Student: The target is a GRAM domain protein from Kurthia: MENTTSISTHLHAFLNKNERVQVQLVGNFAYVHAETKGTLFATNERICFYAHDDSAFLTFDYYEIDAVILHPDEVIFYNQGERHILSDIEQGNVEEFNQFVIDRMQIKS

The starting nanobody, numbered sequentially like the target, is: QVQLQESGGGLVQAGGSLRLSCAASGRTYGIPLMGWFRKAPGKEREFVAAIRVYDGDTYYADSVKGRFAFSRDNAKNTVYLQMNSLKPEDTAVYYCVAYAREYGRGSSTLFITYWGQGTQVTVSS

Predicted structure:
């Protein structure tokens, strides 16, 4: 039986019933005009970010991700022309995360 | 744009029950998830319960599972938290929250958290 990679119970409420977290990272995520600490996680359907201060939740569907830029210490991806960066990564494996996202981007409808 | 008003807090003896209510007003669409958090003196704010608006599924922190029941009355735009078998460690200010979709320019889907003012629950030993 495959349980989700550990995320807080209430975050499952944001997910679809058959959606499972596969990989996650903890770091500082830049969005809009702010940077905040949180969990960036990839599911079988999308990339999501949850701010640890409970202020916000973001989602990025795989078919809307333009590119992943490989970097050893940061996750960098483009979503509909906008660059997103997770930096100061405290937990998780960047290579594993990037590979999972790239594999999902290659699964096209 | 979302306004949340809690009620139903108070003082109760251990083993007792309280029912919290949270009435939502203002924008009522684009809110897939509502919930309760609590903050006790000297502790970090913690998740208590959530309800998925679309299908009514509920989610609970382990510390309250089996004792608390979260429900929603769509006709009244109100959610409820029934708290049974209360313990002194349940003493906290309880906040109703709504995760509302931010509509606007951007390539991502963003949900912003709206908070109520909080209602005090005190459980005496």
């Amino acid at each position: 039986m495959e349980n989700t990679t550990s995320i807080s119970t209430h975050l499952h409420a944001f997910l679809n019933k058959n959606e499972r977290v596969q990989v996650q990272l903890v770091g500082n995520f830049a969005y809009v005009h702010a940077e905040t600490k949180g969990t960036l996680f990839a599911t079988n359907e999308r990339i999501c970010f949850y701010a640890h201060d409970d202020s916000a939740f973001l989602t990025f569907d795989y078919y809307e991700i333009d590119a992943v830029i490989l970097h050893p210490d940061e996750v960098i991806f483009y979503n509909q022309g906008e660059r997103h960066i997770l930096s100061d990564i405290e937990q998780g494996n960047v290579e594993e995360f990037n590979q999972f996202v790239i594999d999902r981007m290659q699964i096209k409808s | 744009q979302v306004q949340l008003q809690e009620s139903g807090g108070g003082l109760v003896q251990a083993g007792g029950s309280l029912r919290l209510s949270c009435a939502a007003s203002g924008r009522t669409y684009g809110i897939p998830l509502m919930g309760w958090f609590r903050k006790a003196p000297g502790k970090e704010r913690e998740f208590v319960a959530a309800i998925r608006v679309y299908d009514g599924d509920t989610y609970y922190a382990d510390s309250v599972k089996g004792r608390f029941a979260f429900s929603r009355d769509n006709a009244k735009n109100t959610v409820y938290l029934q708290m049974n078998s209360l313990k002194p460690e349940d003493t906290a200010v309880y906040y109703c929250v709504a995760y509302a979709r931010e509509y606007g320019r951007g390539s991502s889907t963003l949900f912003i958290t709206y908070w109520g003012q909080g209602t005090q629950v005190t459980v005496s030993s």

Where do they meet?

Tutor: The nanobody's CDR3 pairs backbone to backbone with target S55, F57 and T59, along a strand. CDR1 and CDR2 cover the helix around target A13 and F14, while framework residues meet target H10 and D54. All structures and outcomes here come from computation, not assays.

Student: Would a mutant with R52L, D57P and T109I lose grip?

Tutor: Yes, its predicted grip loosens greatly. In CDR2, R52 hydrogen-bonds to the backbone of target A13 and L15, and D57 forms a salt bridge with target K17. Neither replacement can do that. The mutant has no reliable modelled placement, so the three swaps' effects remain unclear.

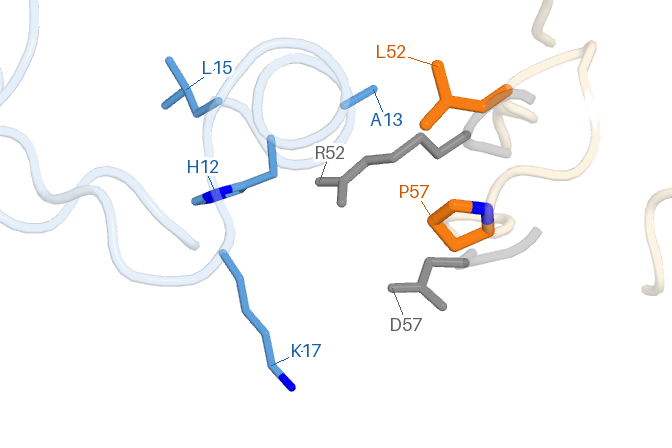
R52L and D57P near target H12, A13, L15 and K17, with old side chains gray, new ones orange and target residues blue. Here and below, any dashes link polar atoms that lie close in one sampled model; the text goes by what most predictions agree on, which may be fewer bonds.

Student: Does L33F make it a weaker binder?

Tutor: Yes, weaker in the prediction. Both side chains at this CDR1 position rest against target A13 and F14, so the contacts don't explain the decline. The ring may be too bulky.

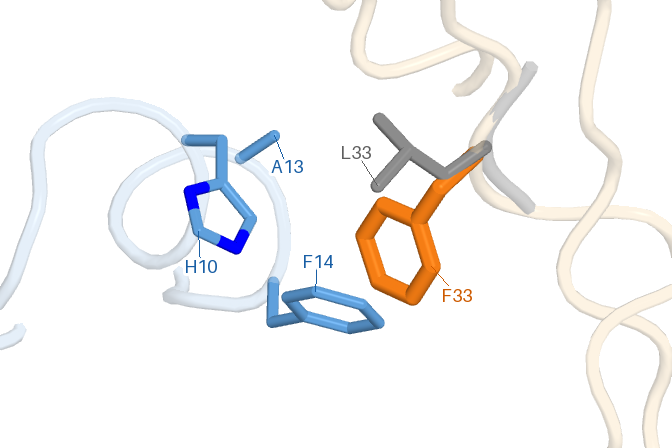
L33F beside target H10, A13 and F14.

Student: Is binding lost with S108G?

Tutor: No, predicted binding improves, and this becomes the working design. The CDR3 position trades contact with target F60 for a backbone hydrogen bond to target N79. Neighbouring S107 gains bonds to target E82 and H84, although both salt bridges to target K17 disappear. Glycine may let the loop settle differently.

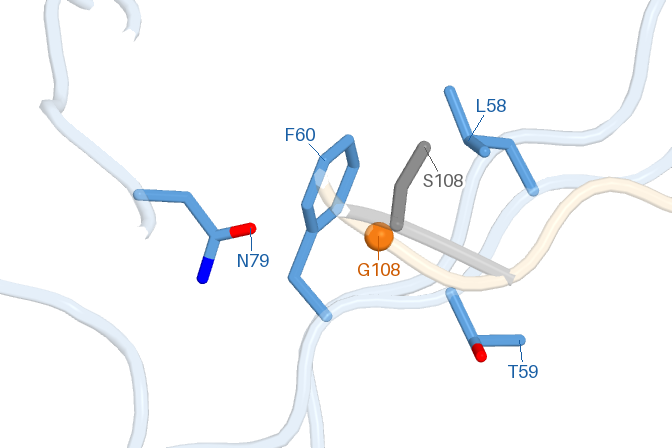
S108G with target T59, F60 and N79.

Student: What affinity change is expected from L33F, Y59I and Y99E?

Tutor: A large predicted decrease, with no dependable pose. The original residues cover target A13 and F14. A charge beside that nonpolar patch could be costly, but L33F is already unfavorable alone, so glutamate can't be singled out.

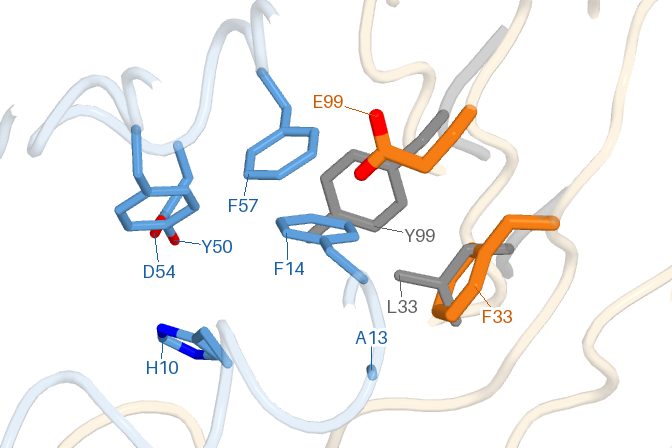
L33F and Y99E near target A13, F14 and D54.

Student: Are L33P, T109V and T113I together deleterious?

Tutor: Yes, the prediction is severely deleterious. P33 lets go of target A13 and F14, and framework contacts with target H10, D53 and D54 are lost. V109 and I113 keep their backbone bonds, and I113 adds packing against target Y50 and A56, so the nanobody may be shifting unfavorably.

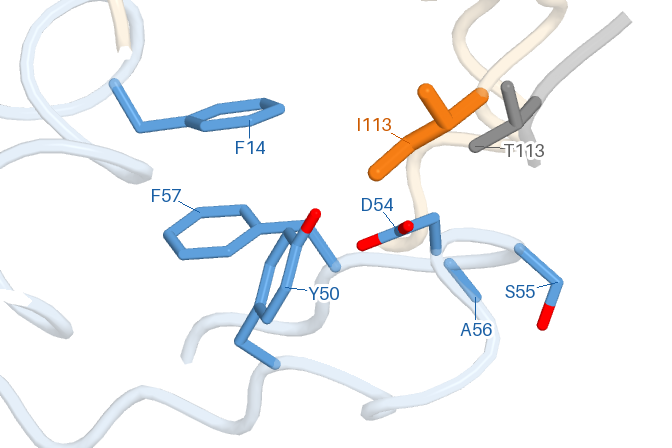
T113I among target Y50, D54, S55 and A56.

Student: Would F111L with I112L loosen the grip?

Tutor: No, the modelled grip tightens, and both swaps are kept. In CDR3, L111 retains the packing and backbone bond with target F57 and also reaches target F14. Position 112 only grazes target S55 and A56 either way. Bridging helix and strand plausibly helps, though this pair doesn't isolate it.

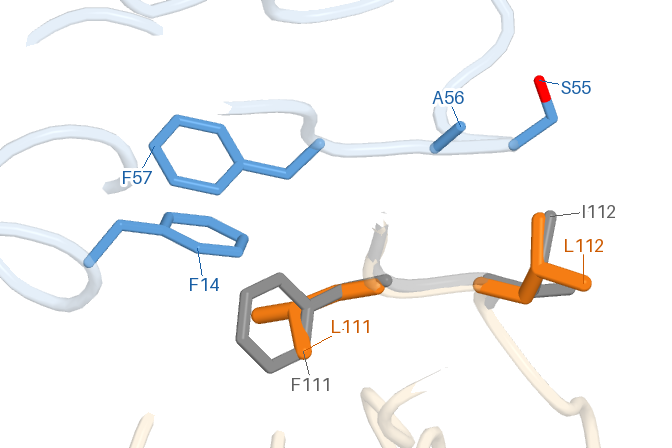
F111L and I112L with target F14, S55, A56 and F57.

Student: Do L33V, G104Y and T113A weaken the binder?

Tutor: No, it is predicted to be stronger, and all three join the working design. Where G104 has no stable contact, tyrosine lies against target V32 and L58 and hydrogen-bonds to target H84. V33 still covers target A13 and F14. A113 gives up threonine's side-chain bonds but keeps the backbone bond to target S55. The credit can't be divided.

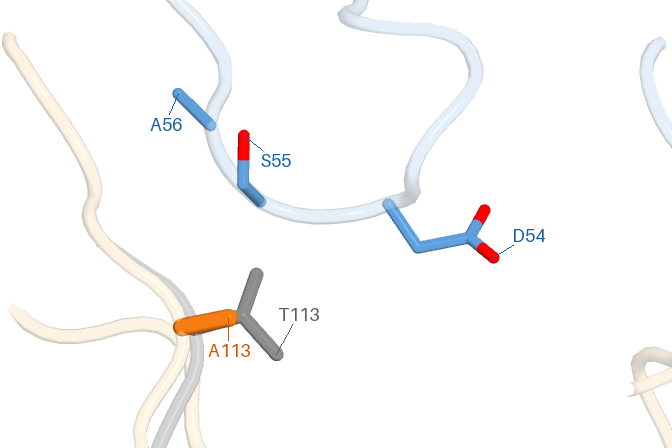
T113A beside target D54, S55 and A56.

Student: Is binding lost with V53L?

Tutor: No, it's preserved in the prediction. Neither side chain at this CDR2 position touches the target consistently. The working design keeps valine.

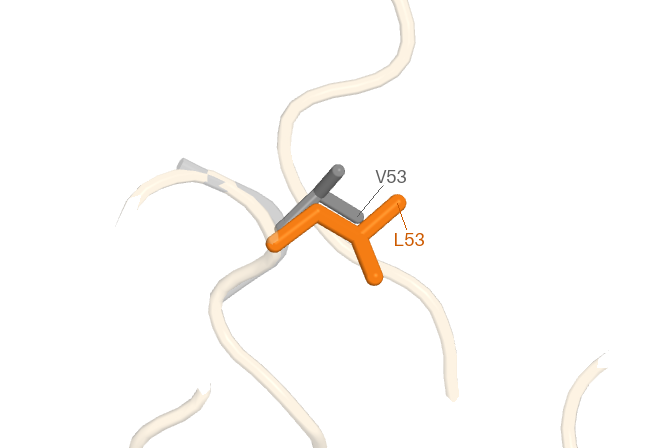
V53L, with no target residue near enough to draw.

Student: How should affinity change with Y59R and L111I?

Tutor: A decrease is expected. R59 gains a hydrogen bond to target H12 but drops tyrosine's contact with target A13. I111 holds target F57 but loses F14, perhaps because it branches closer to the backbone than leucine. Either loss could matter.

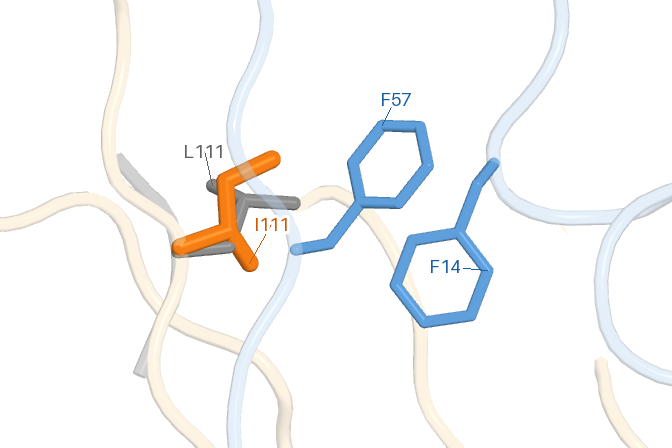
L111I beside target F14 and F57.

Student: Is S107V with L112D deleterious?

Tutor: No, it is computed to be neutral, and isn't kept. V107 adds target L58 to its contact with F60, while nanobody Y104 loses target L58 and H84. Position 112 still just brushes the target, which may explain why it tolerates a charge.

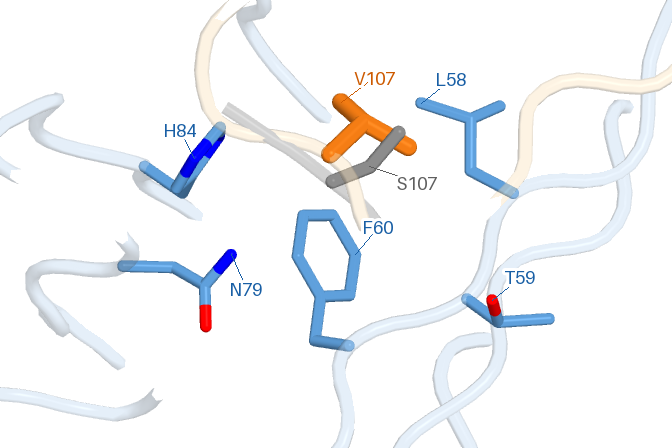
S107V near target L58 and F60.

Student: Would a mutant with Y99W, G108P and L111V lose grip?

Tutor: Yes, its predicted grip loosens. W99 keeps contact with target F14 and a bond to target D54. P108, lacking an amide hydrogen, loses glycine's backbone bond to target T59, and the shorter V111 no longer reaches target F14. Nanobody Y104 also loses contacts, so several causes are possible.

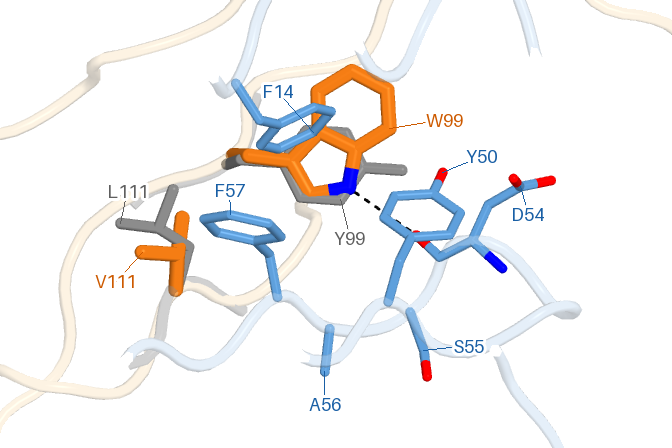
Y99W and L111V near target F14, D54 and F57.

Student: Do R105N, G108R and T109N make a weaker binder?

Tutor: No, modelled binding is essentially unchanged, and the working design stays. Position 105 moves its hydrogen bonding from target Q80 to N79. R108 loses the bond to target T59, but N109 maintains its own backbone pairing there. This stretch seems able to exchange contacts.

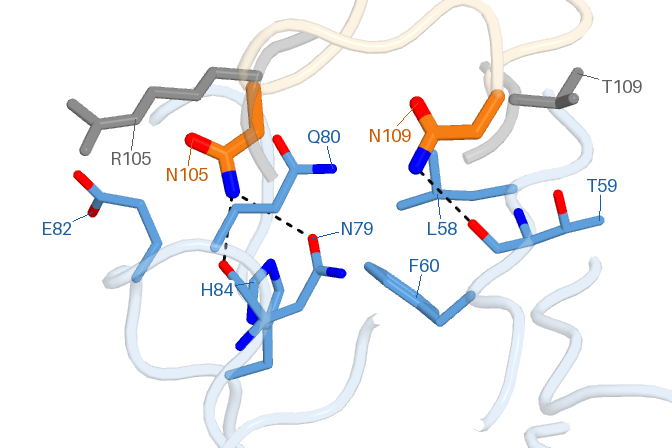
T109N and R105N with target T59, N79, Q80 and E82.

Student: Is binding lost with L111G?

Tutor: Yes, predicted binding declines. The backbone bond to target F57 survives, but packing against target F14 and F57 vanishes. This single swap isolates leucine's contribution and suggests that backbone pairing needs hydrophobic support here.

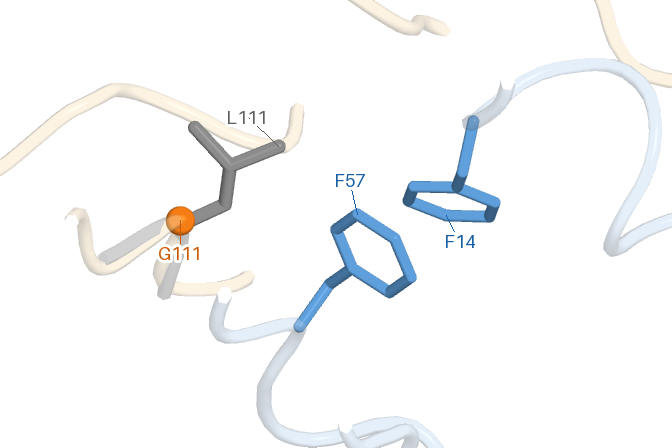
L111G beside target F14 and F57.

Student: What is the expected affinity change for Y99H with L110Y?

Tutor: None to speak of, so neither is adopted. H99 still touches target F14 and bonds to the backbone of target D54. Y110 extends beyond target L58 to Y31 and V32, without a net predicted benefit.

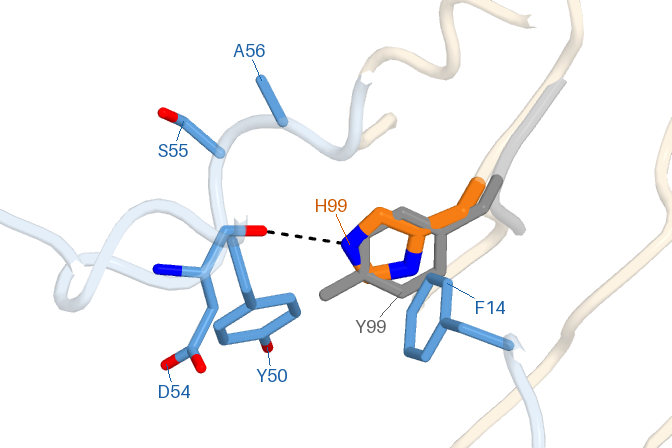
Y99H near target F14 and D54.

Student: Is G106P with S107G deleterious?

Tutor: No, the pair is predicted to be neutral and isn't carried forward. P106 loses a backbone bond to target H84 but settles against target V32 and E82. G107 gives up target F60, and the loop's bonding to target T59 thins. Gains and losses may cancel.

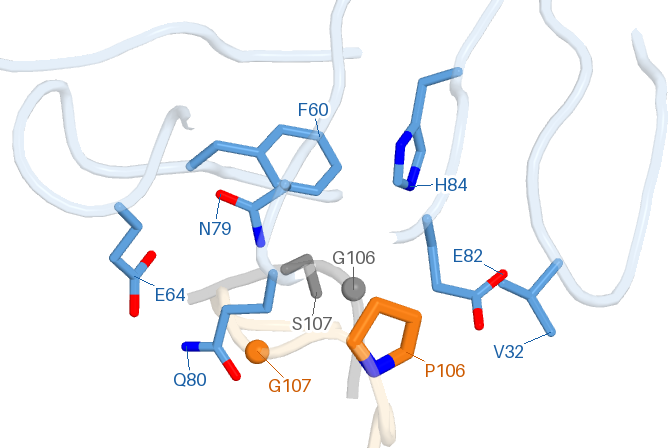
G106P and S107G near target V32, F60, E82 and H84.

Student: Would Y99F loosen the grip?

Tutor: No, the computed grip stays about the same, and tyrosine remains. Phenylalanine loses the packing and hydrogen bond with target D54 but still meets target F14, suggesting that the hydroxyl is dispensable.

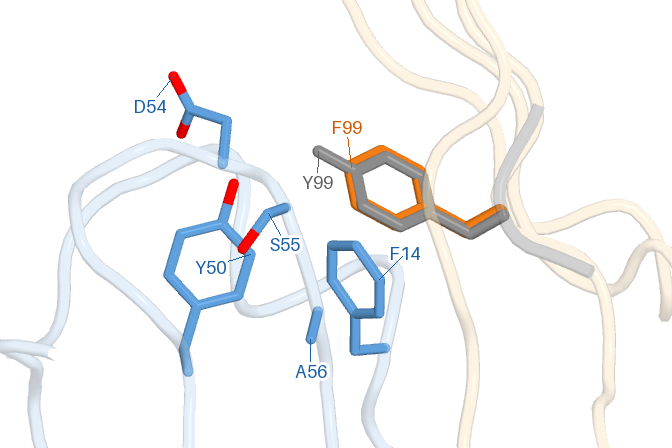
Y99F near target F14 and D54.

Student: Which design comes out best?

Tutor: The one carrying L33V, G104Y, S108G, F111L, I112L and T113A. It is predicted to bind far better than the start, with a confidently modelled interface: QVQLQESGGGLVQAGGSLRLSCAASGRTYGIPVMGWFRKAPGKEREFVAAIRVYDGDTYYADSVKGRFAFSRDNAKNTVYLQMNSLKPEDTAVYYCVAYAREYYRGSGTLLLAYWGQGTQVTVSS

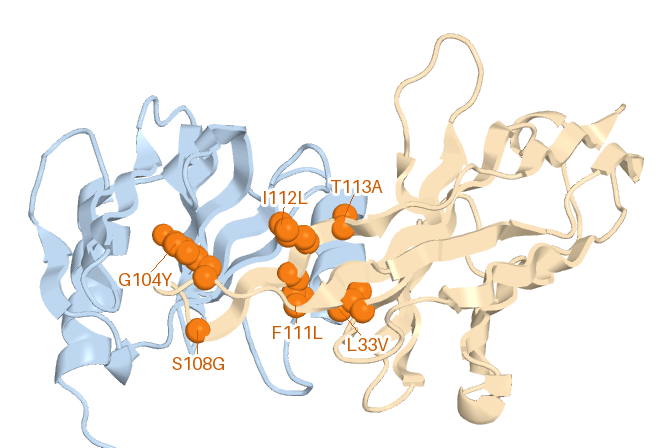
The final complex, with the target pale blue, the nanobody pale orange and changed side chains as orange spheres.

Student: What does this target want from a binder?

Tutor: The predictions favor a CDR3 whose backbone at 109, 111 and 113 pairs with target T59, F57 and S55. Around target F14, they favor leucine at 111, a modest aliphatic residue at 33 and apparently a ring at 99. Glycine beats serine at 108, and tyrosine at 104 and alanine at 113 belong to a favorable combination. Nanobody R52 and Y59 hold the helix region, and R45 forms a salt bridge with target D54, though none is tested alone.

Nanobody positions 53, 105 to 107, 110 and 112 appear tolerant. The predictions argue against phenylalanine at 33, side chains at 111 that miss target F14, and combinations that strip contacts from the target's helix.